Mutating a minibinder against an Acidobacteriota PBP domain

The target is a PBP domain-containing protein from an Acidobacteriota bacterium.

Target sequence: MRMRFTICALAFFFATLTPCFAHHTAVIVNKDNAVANVTSAQLTKIIRGEVKKWADGKNVILVLHKDSAGEREALERLNKMSPGEWTGFAIAHKDTIIFVDTDADVIKAVQAEPGALGLIEVRSIDNSVSVIRVDSKLPMEVGYLPH

Starting binder sequence: SERIKEELEEILYRILQKLQKILDRILKRNKGRESRRIFQEMLHLLFRIYFAAEDAIEELAEAAA

The predicted pose of the binder on its target:
Amino acid sequence: MRMRFTICALAFFFATLTPCFAHHTAVIVNKDNAVANVTSAQLTKIIRGEVKKWADGKNVILVLHKDSAGEREALERLNKMSPGEWTGFAIAHKDTIIFVDTDADVIKAVQAEPGALGLIEVRSIDNSVSVIRVDSKLPMEVGYLPH
Amino acid sequence: SERIKEELEEILYRILQKLQKILDRILKRNKGRESRRIFQEMLHLLFRIYFAAEDAIEELAEAAA
């Protein structure tokens, strides 16, 4: 009896939590990139174009899916930008960022460029790229990307 | 039925989080390039299973509506 009550209480507690985002975003890198973890501060610098090279000397290349709401929201939180500020940022950096039309194209670009880093929905990830930790967390863990 | 779908998805999500942590703990004990590659393959497989189950739950919830 107590086990059933405990299970029901947990289920009810989780059902009353705020709705989670339908989108879970992960940071992916080329499989030849040895990086396994970045801090959210390092990730913000990479996204802002402030980090030019990985530790092994490969050029940092940012790949973004220009129409992804989940990716846009993750980037806005990392950079602490409003939607209008994000639009201006994207325009100012269009020469230093690879913009693609689909999550499949993000994967292709990250797979093709040894120094590439991209943001993608977890649902879209496959074995051709490597998922990295942010602040030592894996995707789907609480706190993987800032809120 | 929408409430039932949400409850099942929350349970599935919690299970995924626990499996990710177990996988990460196992692979931290086995450092090296081969262990990192195997970890990535297992992590990607775990995500595919999770989303296949989530899709099945969504279909069941729609059928019940």

All structures and binding effects described here are computed predictions, and none has been measured.

Trial 1. The starting binder is the first template, or best design so far. Its E10 has no steady target contact, Q40 lies against target S130 and V131 and hydrogen-bonds to the V131 backbone, and H44 rests on target I125, D126 and N127, hydrogen-bonding to N127. What does E10L/Q40N/H44K do?

Result: It comes out far behind in the prediction, with no reliable placement on the target. Shorter asparagine may miss the backbone and lysine may fit the loop poorly, but their effects cannot be separated.

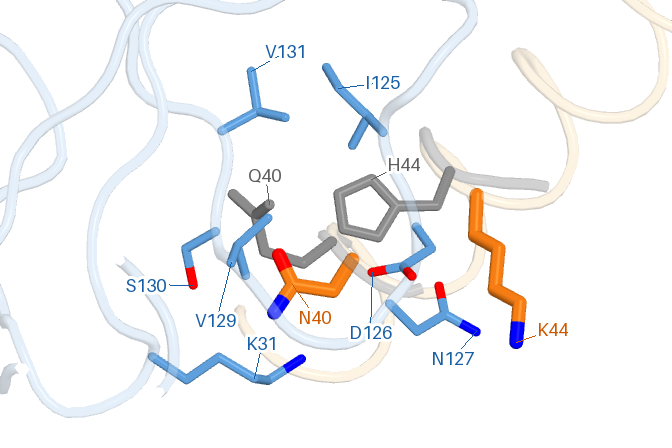
Q40N/H44K overlaid on the template's pose near target I125–N127 and V129–V131, with old side chains gray, new ones orange and target residues blue. The close-ups each come from a single predicted structure, whose polar contacts are dashed; the discussion ignores those that don't recur across predictions.

Trial 2. Binder D24 forms a salt bridge with target R133. How does D24S fare?

Result: Predicted binding is about the same, and the template stays. Serine hydrogen-bonds to R133 and binder L43 gains contact with target L138, so the charge appears dispensable.

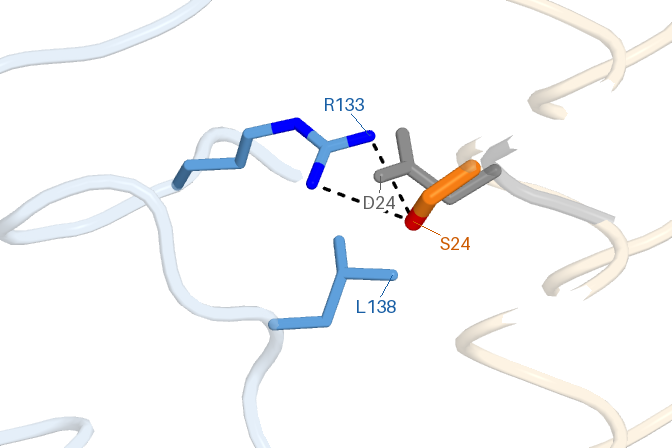
D24S beside target R133 and L138.

Trial 3. Binder K28 has no steady contact, Q40 bonds to the target V131 backbone, and F51 leans on target V122 and R123. What follows from K28A/Q40I/F51L?

Result: The calculation strongly disfavors it and finds no dependable pose. Isoleucine lacks glutamine's hydrogen-bonding amide, and leucine offers less surface than phenylalanine; either could matter.

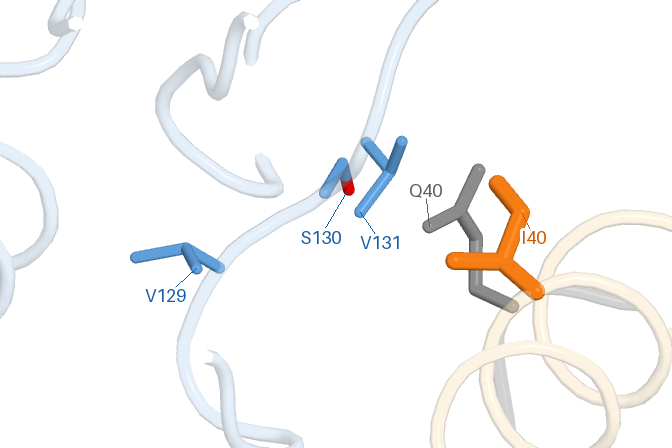
Q40I overlaid on the template's pose beside target V129, S130 and V131.

Trial 4. Binder F47 sits against target V122 and P139, while A53 has no steady contact. What is the effect of F47Y/A53G?

Result: It is predicted to bind better and becomes the template. Y47 additionally reaches target I125 and M140, binder L43 meets target L138, and G53 makes no steady contact. Tyrosine's wider coverage is a plausible cause, though neither mutation is tried alone.

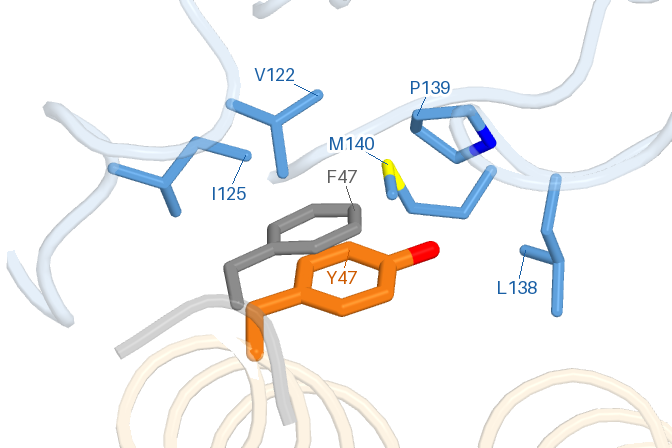
F47Y among target V122, I125, P139 and M140.

Trial 5. Binder Q20 lies against target L138 and M140. How does Q20M compare?

Result: The calculation favors it, and it is carried forward. M20 only grazes target L138, P139 and E141, but binder Y47 gains a hydrogen bond to the P139 backbone. The benefit may be indirect, with methionine leaving that backbone available to tyrosine.

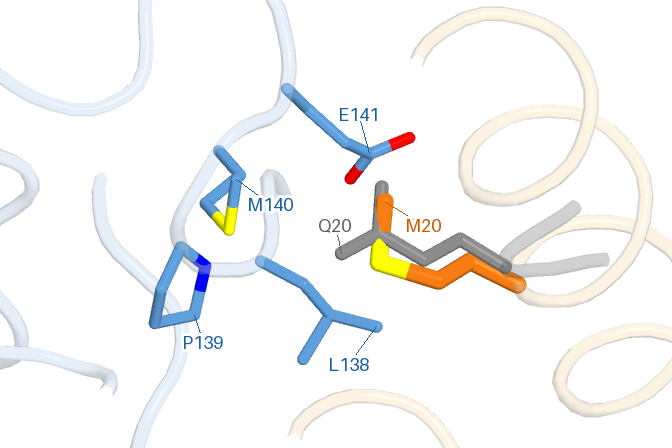
Q20M beside target L138 through E141.

Trial 6. Binder H44 touches target I125 and hydrogen-bonds to N127 and the D126 backbone. Y47 covers target V122, I125, P139 and M140 and bonds to the P139 backbone. What happens with H44N/Y47M?

Result: The pair is predicted to destabilize the complex greatly, leaving its arrangement uncertain. Losing tyrosine's ring and hydroxyl is a likely cost, although N44 may contribute.

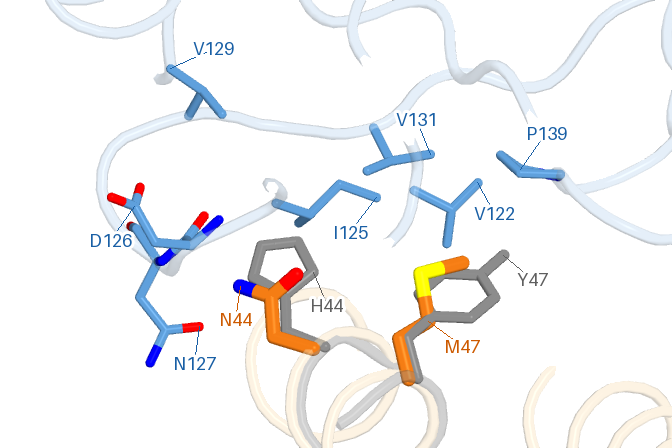
H44N/Y47M overlaid on the template's pose near target V122, I125–N127 and P139.

Trial 7. Binder L16 contacts target M140, M20 brushes target L138, P139 and E141, and F51 rests on target V122, R123 and M140. Where does L16I/M20K/F51Q land?

Result: It falls far behind in the prediction, without a trustworthy pose. Lysine and glutamine bring polar groups to a largely nonpolar surface, which may be costly, and isoleucine's branching could also alter the fit.

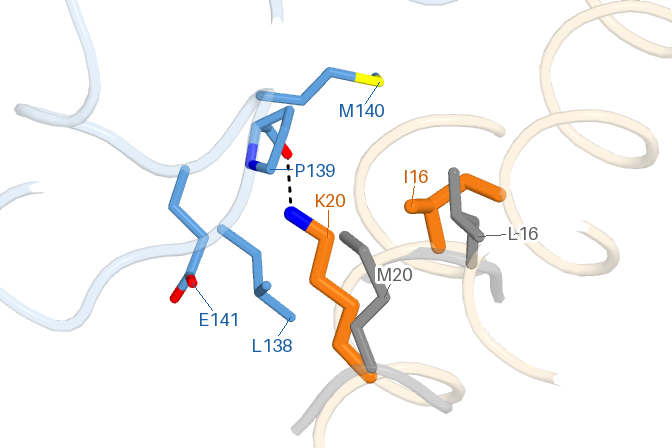
L16I and M20K near target L138 through E141.

Trial 8. Binder D24 pairs with target R133, and H44 lies along target I125 and D126, bonding to N127 and the D126 backbone. What does D24S/H44T do?

Result: It comes out ahead in the prediction and becomes the template. S24 hydrogen-bonds to R133, while T44 fits against I125, D126 and N127 and keeps the N127 bond. D24S alone changed little on an earlier template, which points toward threonine, whose methyl and hydroxyl may suit this partly polar loop.

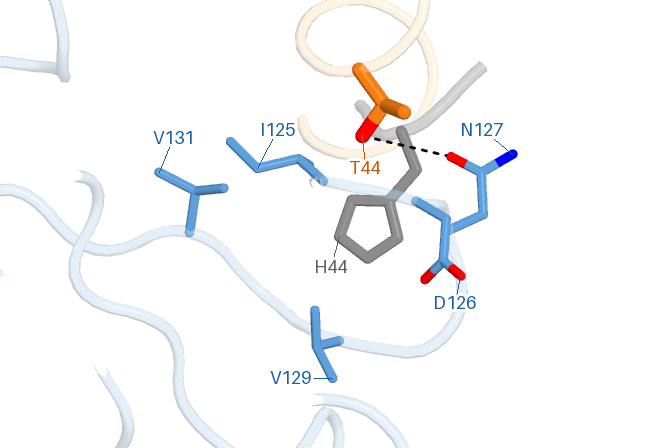
H44T beside target I125, D126 and N127.

Trial 9. Binder F39 rests on target L138, and Y50 on target M140. How does F39Q/Y50I fare?

Result: Predicted binding is much worse, and no pose is reliable. Both mutations remove an aromatic ring from a hydrophobic partner, so either may be responsible.

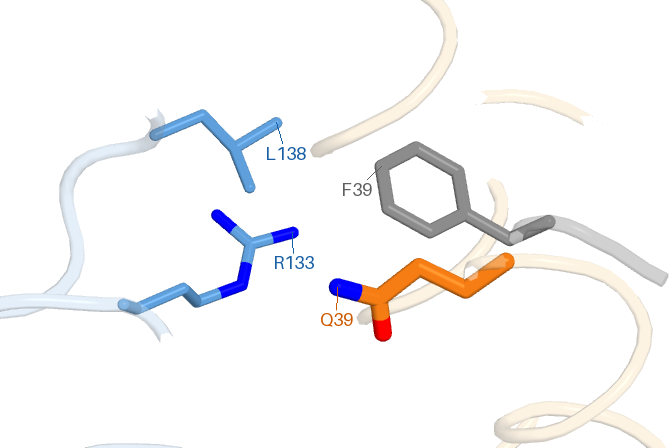
F39Q near target R133 and L138.

Trial 10. Binder L43 touches target V131 and L138, and F51 touches target V122, R123 and M140. What comes of L43A/F51W?

Result: The calculation heavily disfavors the pair and cannot place the binder with confidence. Alanine may leave a hollow, while tryptophan may crowd its neighbors.

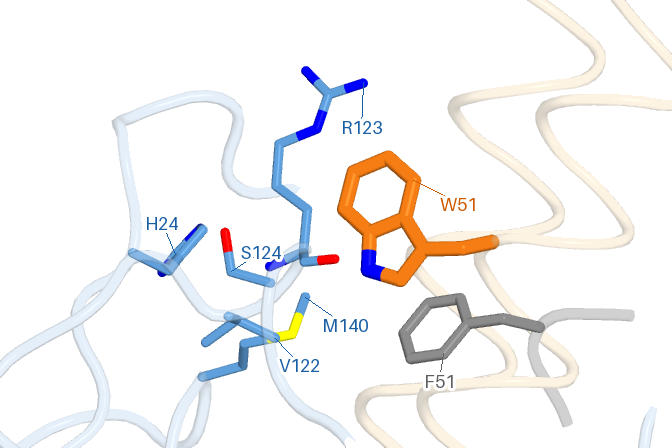
F51W near target V122, R123 and M140.

Trial 11. Binder M20 now rests on target L138, while Q40 contacts target S130 and bonds to the V131 backbone. What is the effect of M20K/Q40F?

Result: A large destabilization of the complex is predicted, with no dependable pose. Lysine puts a charge near a hydrophobic residue, and phenylalanine cannot replace the backbone bond; both are plausible costs.

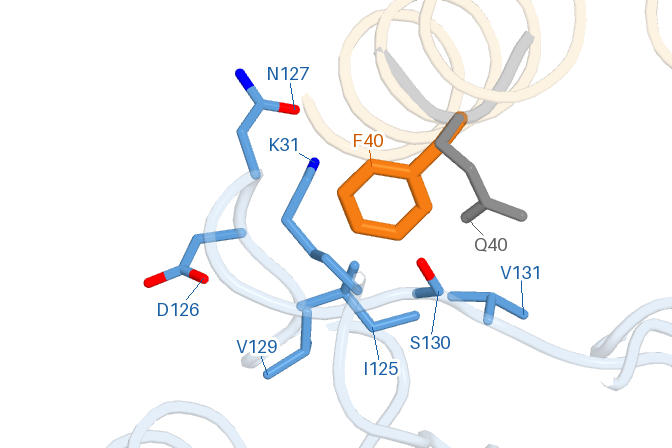
Q40F overlaid on the template's pose near target V129, S130 and V131.

Trial 12. Binder E54, initially paired with target R123, has no steady contact in this template. How does E54F compare?

Result: The prediction is essentially unchanged, so the template stays. F54 only skims R123, and binder Y13 loses its packing against target M140. The ring seems too peripheral to add much.

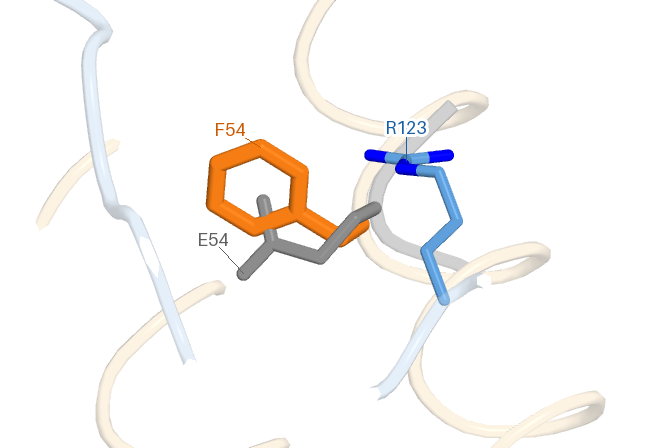
E54F beside target R123.

Trial 13. Binder E41 just brushes target N127. What does the charge reversal E41R do?

Result: It comes out about level in the prediction and is not adopted. Arginine contacts N127 just as lightly, suggesting that charge matters little here.

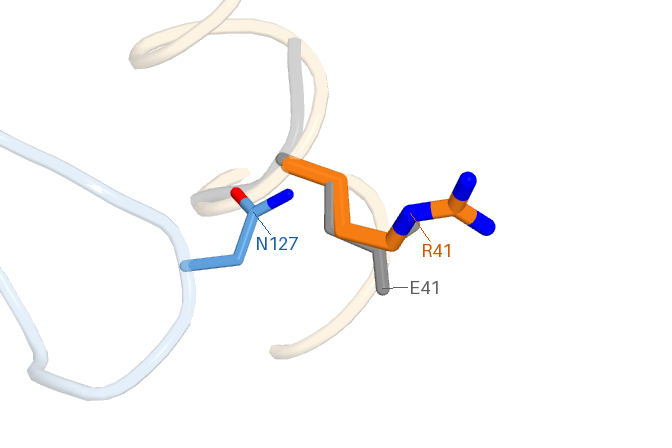
E41R beside target N127.

Trial 14. Binder S24 hydrogen-bonds to target R133, and L43 lies against target V131 and L138. What happens with S24M/L43F?

Result: The variant is predicted to bind far worse. Both new residues contact L138, but the R133 bond and the V131 packing disappear. Binder M20 gains contact with target E141 and binder R36 with target A36, while binder Q40 bonds to the target V129 backbone. The bulkier side chains may be shifting the binder out of its preferred fit.

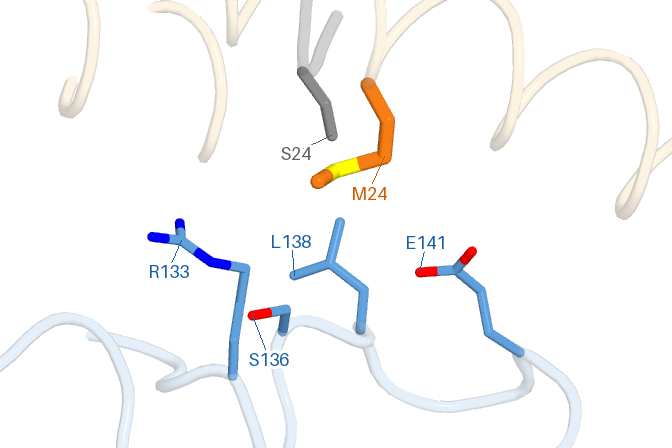
S24M near target R133, L138 and E141.

Trial 15. Binder L43 spans target V131 and L138. How does the isomer swap L43I fare?

Result: The calculation disfavors it. I43 keeps L138 but misses V131, and binder S24 loses its bond to target R133, though binder M20 gains target E141. Shape seems to matter, since isoleucine is similarly hydrophobic but branches closer to the backbone.

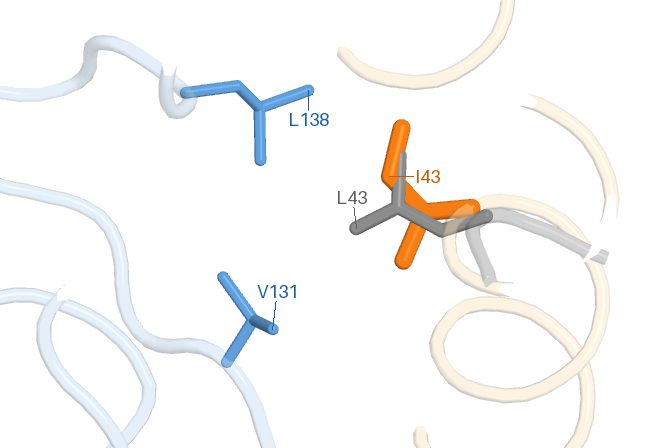
L43I beside target V131 and L138.

Trial 16. Binder Y13 rests on target M140 and hydrogen-bonds to its backbone, while F39 contacts target L138. Where does Y13Q/F39L land?

Result: The prediction puts it far behind the template and offers no reliable pose. Removing aromatic surface beside M140 and L138 may weaken the fit, but neither mutation is isolated.

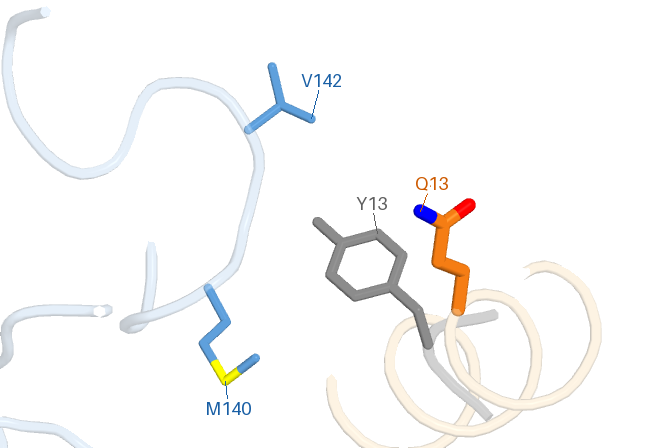
Y13Q overlaid on the template's pose near target M140 and V142.

Trial 17. Binder Y13 and Q40 hydrogen-bond to the backbones of target M140 and V131, respectively, and touch M140 and S130. What follows from Y13W/Q40M?

Result: Binding is predicted to be much worse. W13 lies on M140 and M40 on V131, but both backbone bonds are gone. Binder M20 moves from target L138 to M140 and E141, and binder L43 loses V131. Nonpolar contact apparently does not make up for these losses.

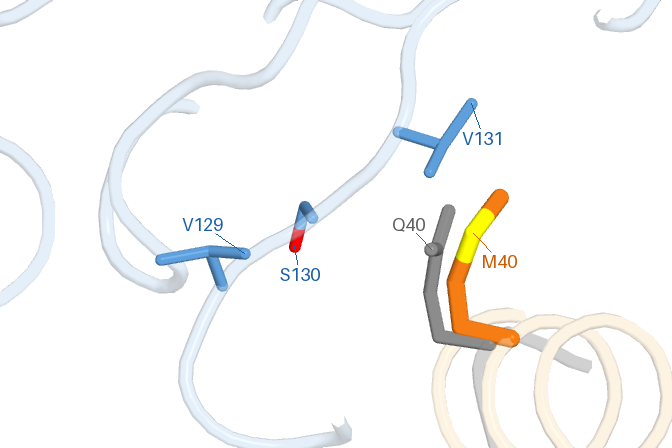
Q40M beside target V129, S130 and V131.

Trial 18. Binder Q17 hydrogen-bonds to the target M140 backbone, L27 has no steady contact, and E41 grazes target N127. What does Q17L/L27R/E41R do?

Result: It is predicted to stabilize the complex and becomes the template. L17 trades the hydrogen bond for packing against target E141, R27 has no steady contact, and R41 still grazes N127. Binder R36 gains a bond to the target K31 backbone. E41R alone changed little, which points toward the other mutations, but the contacts do not settle the cause.

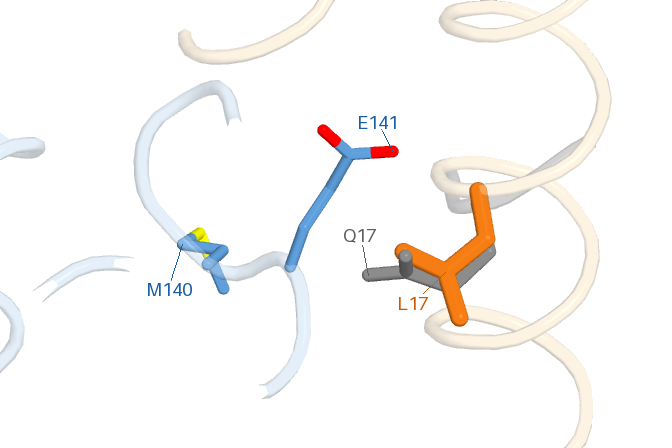
Q17L beside target M140 and E141.

Trial 19. Binder L60 has no steady target contact. How does L60F compare?

Result: The calculation shows no clear preference, and the template stays. F60 also makes no steady contact, probably because it lies away from the interface.

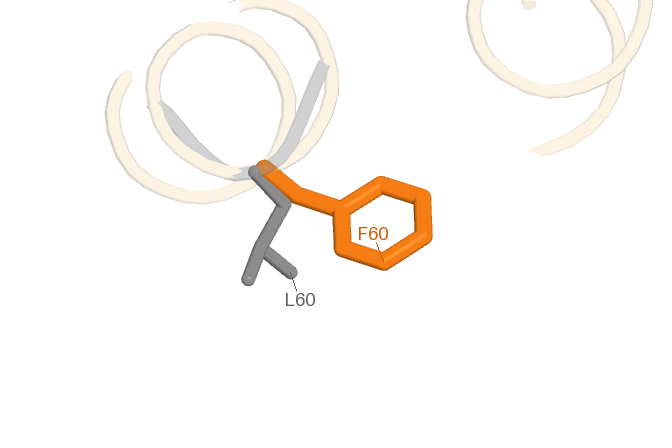
L60F, with no target residue close enough to be drawn.

The best design is the template from trial 18, carrying Q17L/Q20M/D24S/L27R/E41R/H44T/F47Y/A53G. It comes out far ahead of the starting binder in the prediction, with a confidently modelled interface.

Final binder sequence: SERIKEELEEILYRILLKLMKILSRIRKRNKGRESRRIFQRMLTLLYRIYFAGEDAIEELAEAAA

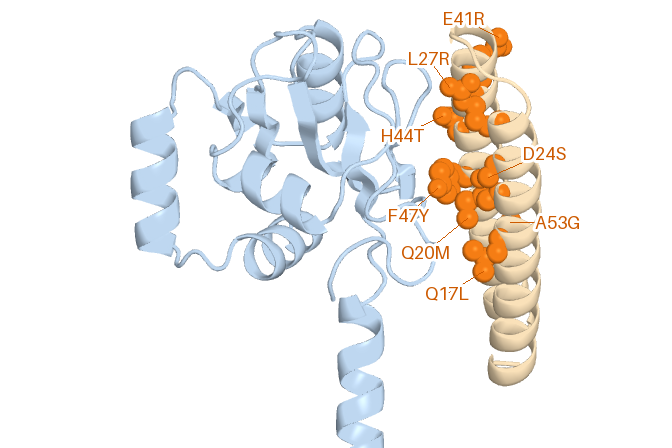
The final complex, with the target pale blue, the binder pale orange and side chains that differ from the start as orange spheres.

The predictions favor a binder that covers the target's hydrophobic V122, I125, V131, L138, P139 and M140 with well-fitting side chains. On the binder's second helix, these are aromatic rings at 39, 47, 50 and 51 and leucine at 43, where even isoleucine is disfavored. The first helix adds Y13 and L16 against target M140, with nonpolar L17 and M20 toward target E141 and L138.

The favored designs also place hydrogen bonds around this patch. Binder Y13, Q40 and Y47 reach the backbones of target M140, V131 and P139, and binder R36 those of target K31 and N33. Small hydroxyl side chains suit binder 24 and 44, facing target R133 and N127, while binder D55 pairs with target R123.

The predictions argue against replacing binder Y13, F39, Q40 or F51, resizing L43, or putting lysine at 20 or 44, although these warnings come from combined mutations whose individual costs are unknown. The single changes tried at binder 41, 54 and 60 make little predicted difference.